# Fitting a helical minibinder to a BACK domain-containing protein

A phenylalanine on a strand marks this site on a BACK domain-containing protein from Eubacteriales. Around it lie aliphatic side chains, tyrosines, basic residues and loops.

Target sequence: MSLMDLKCQESIYITEECCYNDNDAERLLLGKDYHRRYLVYLFFDLPPYAYIRSLKEARIILFKLPQVKQNDINLKKQCVRYSVGALLNFFSIYSCNCSPTFIDSNQIVTFQDEYCCSYTEIDITHIVKTWIEEKIENKGVLLYGNENAPLIIYASNRYKIQGMQPRLRLIYEDQCVCKPLSSVPCTIIVK

Starting binder, 63 residues: HDDDDYRYDSKSDEFEEAIEQLINIAEALEDAMENGSDPDEIELLLDVLIDIIAFIKEMMQDS

In silico complex, binder last:
Amino acid sequence: MSLMDLKCQESIYITEECCYNDNDAERLLLGKDYHRRYLVYLFFDLPPYAYIRSLKEARIILFKLPQVKQNDINLKKQCVRYSVGALLNFFSIYSCNCSPTFIDSNQIVTFQDEYCCSYTEIDITHIVKTWIEEKIENKGVLLYGNENAPLIIYASNRYKIQGMQPRLRLIYEDQCVCKPLSSVPCTIIVK
Amino acid sequence: HDDDDYRYDSKSDEFEEAIEQLINIAEALEDAMENGSDPDEIELLLDVLIDIIAFIKEMMQDS
Repeated sequence: MSLMDLKCQESIYITEECCYNDNDAERLLLGKDYHRRYLVYLFFDLPPYAYIRSLKEARIILFKLPQVKQNDINLKKQCVRYSVGALLNFFSIYSCNCSPTFIDSNQIVTFQDEYCCSYTEIDITHIVKTWIEEKIENKGVLLYGNENAPLIIYASNRYKIQGMQPRLRLIYEDQCVCKPLSSVPCTIIVK
Repeated sequence: HDDDDYRYDSKSDEFEEAIEQLINIAEALEDAMENGSDPDEIELLLDVLIDIIAFIKEMMQDS
């Protein structure tokens, strides 16, 4: 098994009204505070699909940032839902098309957040396989929460500490070639 | 407005945030080791911790 961590090429957050805050490039806001619902756009450029055809797992890893305590958001937590969906159209801050209707309804995955954890893992294996199989084009993903999903603040791909920036972790079966043939290399090691 | 605001010492704020991140990641690493977590998770947290330390060192050298 080989492991590859891909850097996030582009990450931003927007309000439900598609408003972009260009003064807050280091953070990603996901979910709801008292007044607004925030969505997160992520784009990961993949290696050539032939290289990762054997994909076993794909997980987005997002590191949380310290945030102002939202003590009064009472959480009947059985109703909290975060979702990630594959975009059908190119994301643009100049269009007010940030609604879930631009998400492939067959490529929506739910995930949960553990309050005590310093990072969130989001299993998007199904979505990445759909890209690799060329059933839909990779136009990135949109993350969103329902009406009960409390705000989470993550580091963006512009965060000052690179190790905390968003990544897509791929686990795939390599063709490790230890033989004395003139074959091409079978693995990439990403640190 | 940023010039007349309370953030006139943004490097001090960055240092405090980096220290808080260091503590949080170190605690996450300790929890992962105690719970016998996946070696890949432990390596992830170690690599992040190293990057936080490197960032703090760079900030201290620039001050």

All structures and outcomes here are computed predictions; none comes from an experiment.

Binder helix 1 initially meets target F63, P66, Y159, K160 and M164, while helix 2 runs from target L3 and Y119 across F63 to I161. Each design is made from the best so far, called the baseline. Residues belong to the binder unless marked as the target's.

## E14K, Q21L, I25V, L44W

Problem: What happens when three helix 1 replacements accompany a tryptophan on helix 2?

Solution: Predicted binding is greatly reduced, and the binder has no reliable placement. In the baseline, L44 sits against target I61, F63 and R167, where tryptophan may be too bulky. E14K also puts a positive charge where the binder met target K160.

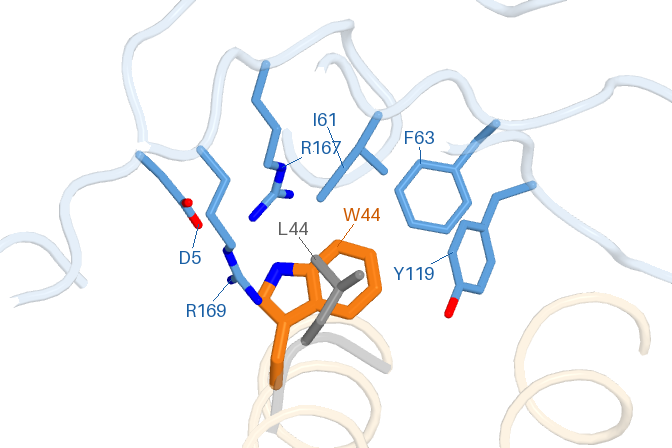
L44W overlaid on the baseline pose near target I61, F63 and R167, with the old side chain gray, the new orange and target residues blue. Throughout, dashed lines are the polar contacts of just the one model drawn; only those that persist from model to model count as bonds in the text.

## E20D, Q21L, E41N, L44D

Problem: How does aspartate at 44 fare alongside replacements at 20, 21 and 41?

Solution: The design scores far below the baseline. D44 trades nonpolar packing for salt bridges to target R167 and R169, but lies near the like-charged target D5. N41 loses the hydrogen bond to target Y119, and D20 only grazes target P66. L21 adds packing on target L65 but cannot hydrogen-bond to target Y159.

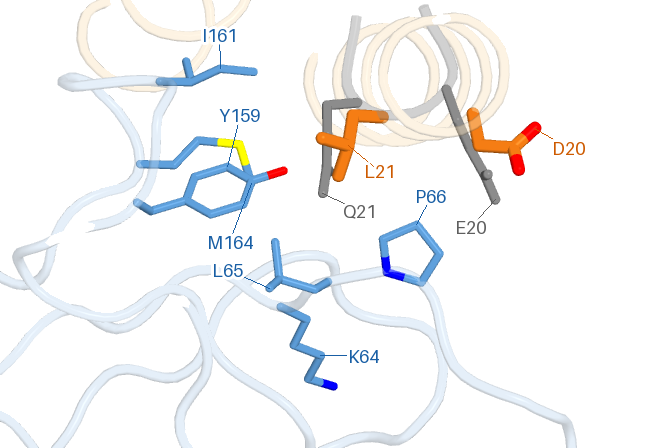
Q21L and E20D near target L65, P66, Y159 and M164.

## E14D, A28M, D40E, F55E

Problem: What comes of two acid swaps, a larger residue at 28 and an acid at 55?

Solution: The modelled interaction gets much weaker, leaving no dependable pose. F55 originally covers target K160 and I161, and glutamate may be a poor substitute, though the other replacements could be responsible.

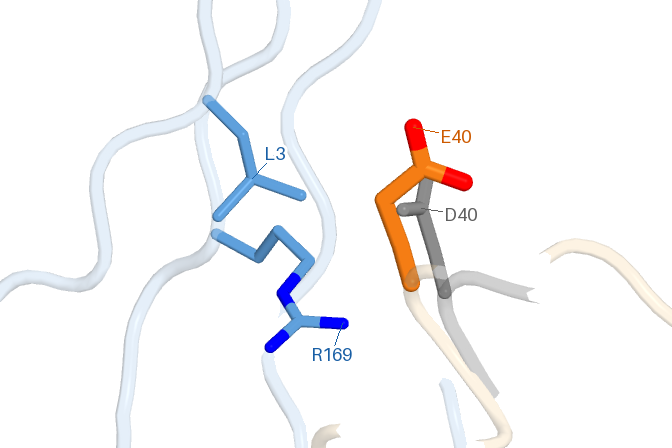
D40E beside target L3 and R169.

## A18G, E20D, I52V, F55W

Problem: Where does trimming three side chains and enlarging the ring at 55 lead?

Solution: It comes out behind in the prediction. W55 and D20 keep their partners, but the shorter V52 holds only target I61's loop counterpart in the site, I161, and no longer reaches target M164. D40 loses its backbone hydrogen bond to target R169, and glycine may loosen helix 1.

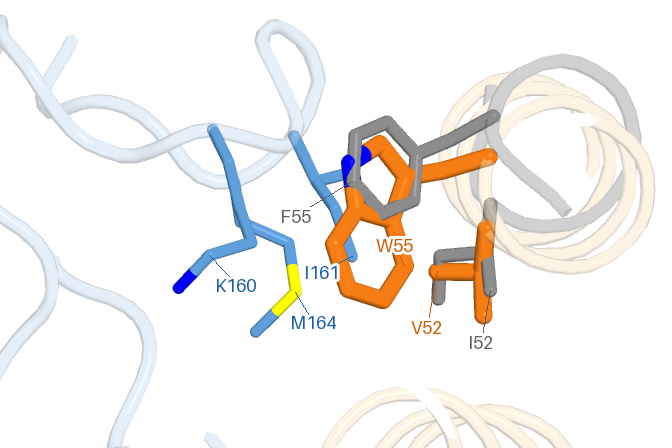
F55W and I52V with target K160, I161 and M164.

## E17R, N24T, I25F, L44Q

Problem: How does glutamine at 44 combine with three replacements along helix 1?

Solution: This design ranks far lower, and its position on the target is uncertain. Glutamine plausibly suits target I61 and F63 less well than leucine. E17R also removes the acid that paired with target K160.

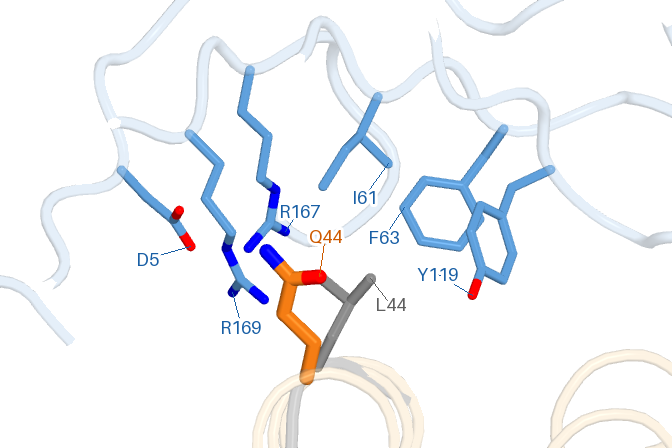
L44Q overlaid on the baseline pose near target I61, F63 and R167.

## E14L, E20D, E41R, V48F

Problem: What if a ring at 48 and a charge reversal at 41 join replacements at 14 and 20?

Solution: Predicted binding falls steeply, with no trustworthy complex to inspect. The baseline's compact V48 nestles against target F63 and G163, so a ring there may hold the helix away.

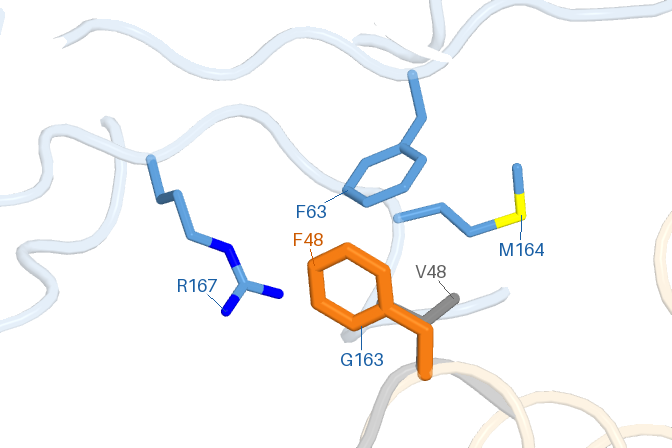
V48F overlaid on the baseline pose near target F63 and G163.

## E14D, E41D, L44F, V48F

Problem: How do phenylalanines on adjacent turns of helix 2 fare with two shortened acids?

Solution: They come out far behind in the prediction, without a settled binding position. L44 and V48 both rest on target F63 in the baseline, and two rings may overcrowd that surface.

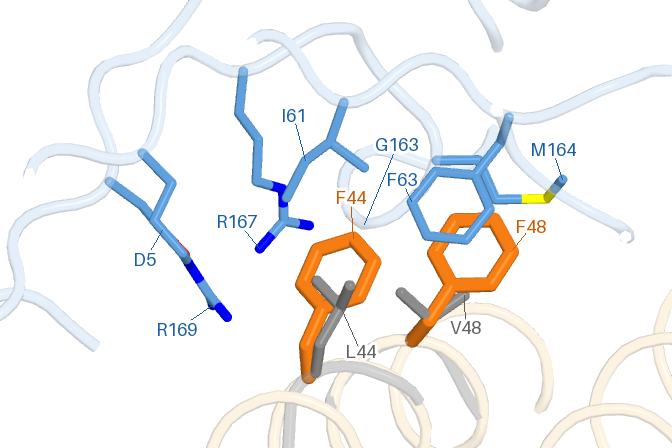
L44F and V48F overlaid on the baseline pose near target I61, F63 and G163.

## A28L, E41A, L44M, D51L

Problem: What is the effect of nonpolar replacements at 28, 41, 44 and 51?

Solution: The design scores well below the baseline, by a large margin. L28 and M44 reach more of the target, including its Y119, but A41 and L51 give up hydrogen bonds to target Y119 and the backbone of target G163. Q21 also loses its bond to target Y159. The added packing apparently fails to compensate.

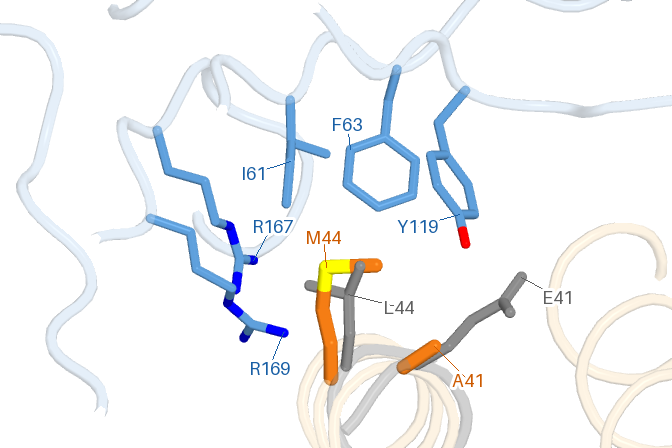
L44M and E41A among target I61, F63, Y119, R167 and R169.

## I25V, E43T, M60V, Q61G

Problem: Does shortening residue 25 matter when three helix 2 positions also change?

Solution: Predicted binding is essentially unchanged, so the starting design remains the baseline. V25 lets go of target F63 while L45 picks it up, perhaps offsetting the loss. The other three positions make no lasting target contact.

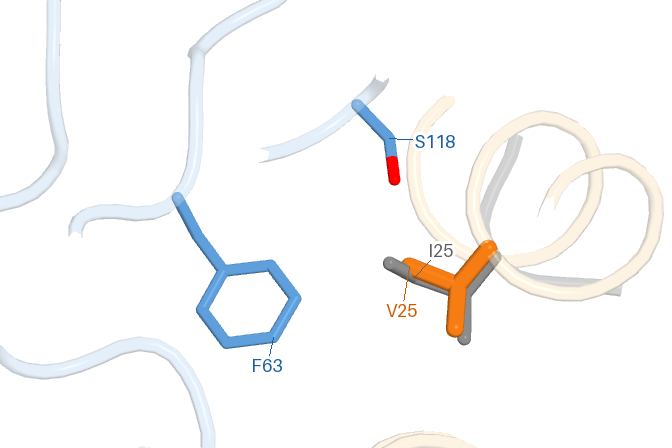
I25V near target F63 and S118.

## E17D, A18N, D40E, V48N

Problem: What do asparagines at 18 and 48 do alongside two acid swaps?

Solution: The modelled interaction becomes far weaker, and no clear pose emerges. Asparagine is close to valine in size, suggesting that polarity at 48, against target F63, may be costly too. The shorter D17 might also struggle to reach target Y159 and K160.

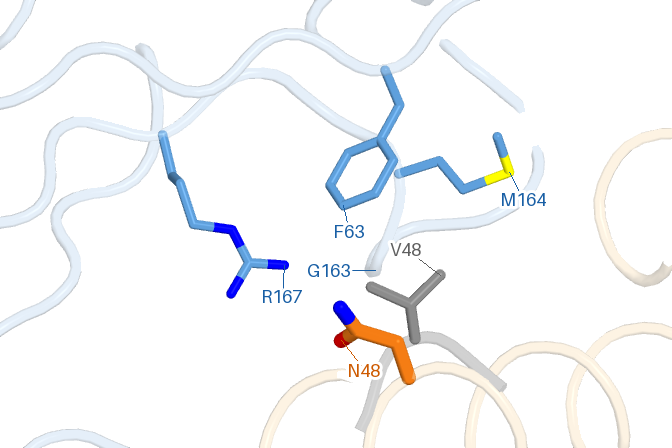
V48N overlaid on the baseline pose near target F63 and G163.

## Q21A, I25V, M33V, E41R

Problem: How do three smaller helix 1 residues fare with arginine at 41?

Solution: Predicted binding is improved, and all four replacements enter the baseline. R41 forms a salt bridge with target E121 in place of glutamate's contacts with target Y119. A21 retains only target M164, and V25 stays on target F63. The binder shifts, bringing L45 onto target F63 and L44 off target I61, while V33 stays out of contact. Charge pairing and a different seating may both help, but neither is isolated.

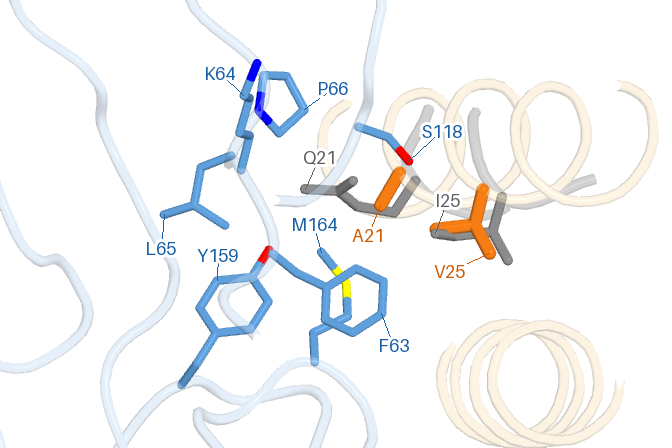
Q21A and I25V near target F63, P66, Y159 and M164.

## E17R, A21L, D40N, E43Q

Problem: What follows from removing three acids and putting leucine at 21?

Solution: The design ranks about level and is not kept. L21 adds target L65 and P66, while R17 loses the bonds to target Y159 and K160. The pose moves, taking V25 and L44 off target F63. Gains and losses may cancel.

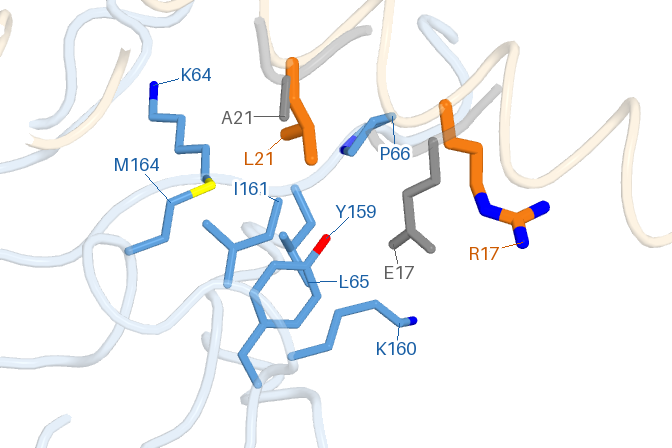
A21L and E17R near target L65, P66, Y159 and K160.

## V25H, V33F, E34W, L44M

Problem: How do three rings on helix 1 combine with methionine at 44?

Solution: The prediction hardly moves, and the baseline stands. H25 hydrogen-bonds to target S118, and M44 adds target I61 and Y119. In the shifted pose, however, L45 leaves target F63 and V48 leaves target G163. Flexible, nonpolar methionine appears tolerable in this setting.

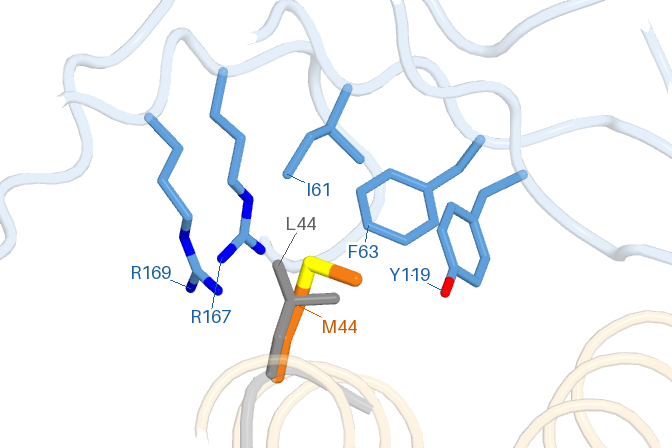
L44M with target I61, F63, Y119, R167 and R169.

## E27R, P39E, D40E, R41K

Problem: What do new charges at 27 and 39 bring, with conservative swaps at 40 and 41?

Solution: Predicted binding stays about the same, and nothing is carried forward. K41 preserves the salt bridge to target E121, and E40 keeps target L3 and the backbone hydrogen bond to target R169. Positions 27 and 39 remain off the interface.

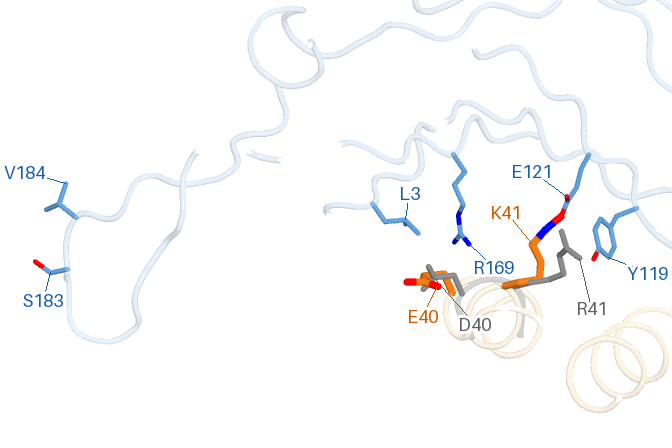
R41K and D40E near target L3, E121 and R169.

## N24Q, A28D, P39Q, A54N

Problem: What results from two polar replacements on each helix?

Solution: The modelled interaction gets stronger, making this the new baseline. Where N24 only brushed the target, the longer Q24 hydrogen-bonds to the backbone of target K64. D28 exchanges alanine's contact with target Y119 for packing on target C117 and S118, bonding to that serine's backbone and side chain. Since Q39 and N54 make no steady contact, these bonds are the likeliest explanation, despite the loss of R41's salt bridge.

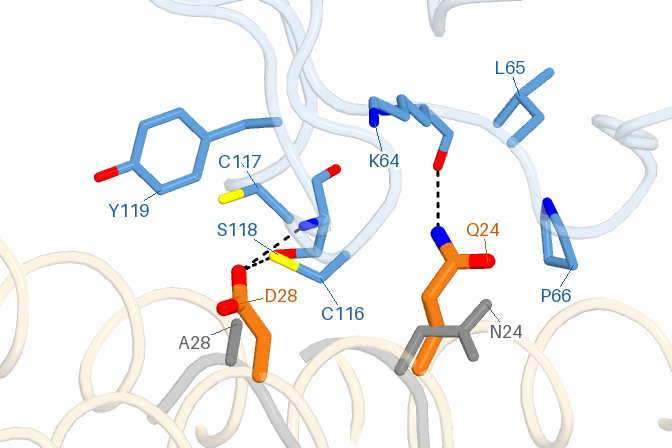
A28D and N24Q near target K64, C117, S118 and Y119.

## Q24F, D51S, F55K, Q61G

Problem: How does a ring at 24 fare with three replacements late in helix 2?

Solution: It scores roughly even with the baseline, which is retained. F24 trades the bond to target K64 for packing on target C117 and S118. S51 still bonds to the backbone of target G163, and K55 lies along target K160 and I161, presumably using its hydrocarbon stem.

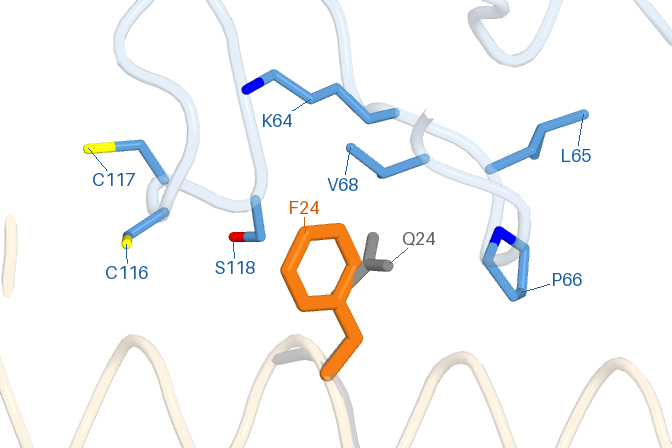
Q24F near target K64, C117 and S118.

## What this target wants from a binder

The best design overall carries Q21A, N24Q, I25V, A28D, M33V, P39Q, E41R and A54N. It ranks above the start, with a confidently predicted interface.

Final sequence: HDDDDYRYDSKSDEFEEAIEALIQVAEDLEDAVENGSDQDRIELLLDVLIDIINFIKEMMQDS

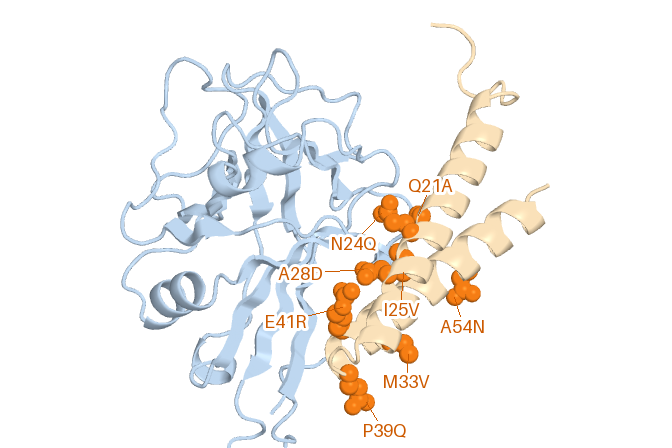
The whole final complex, with the target pale blue, the binder pale orange and side chains that differ from the start as orange spheres.

Because replacements come in groups, preferences at single positions are inferences. The predictions favor an aliphatic core: L44 and V48 on target F63, L45 on target Y119, and I52 spanning target I161 and M164. A small A21 against target M164 and F55 over target K160 and I161 complete the packing, though both positions admit alternatives.

Around that core, they favor hydrogen-bonding side chains: Q24 to target K64, D28 to target S118, R41 to target Y119, and aspartate or serine at 51 to target G163. E17 pairs with target Y159 and K160, although it, like Q24, appears replaceable when packing is gained.

The predictions argue chiefly against aromatic or polar residues at 44 and 48: every design carrying one ranks far lower.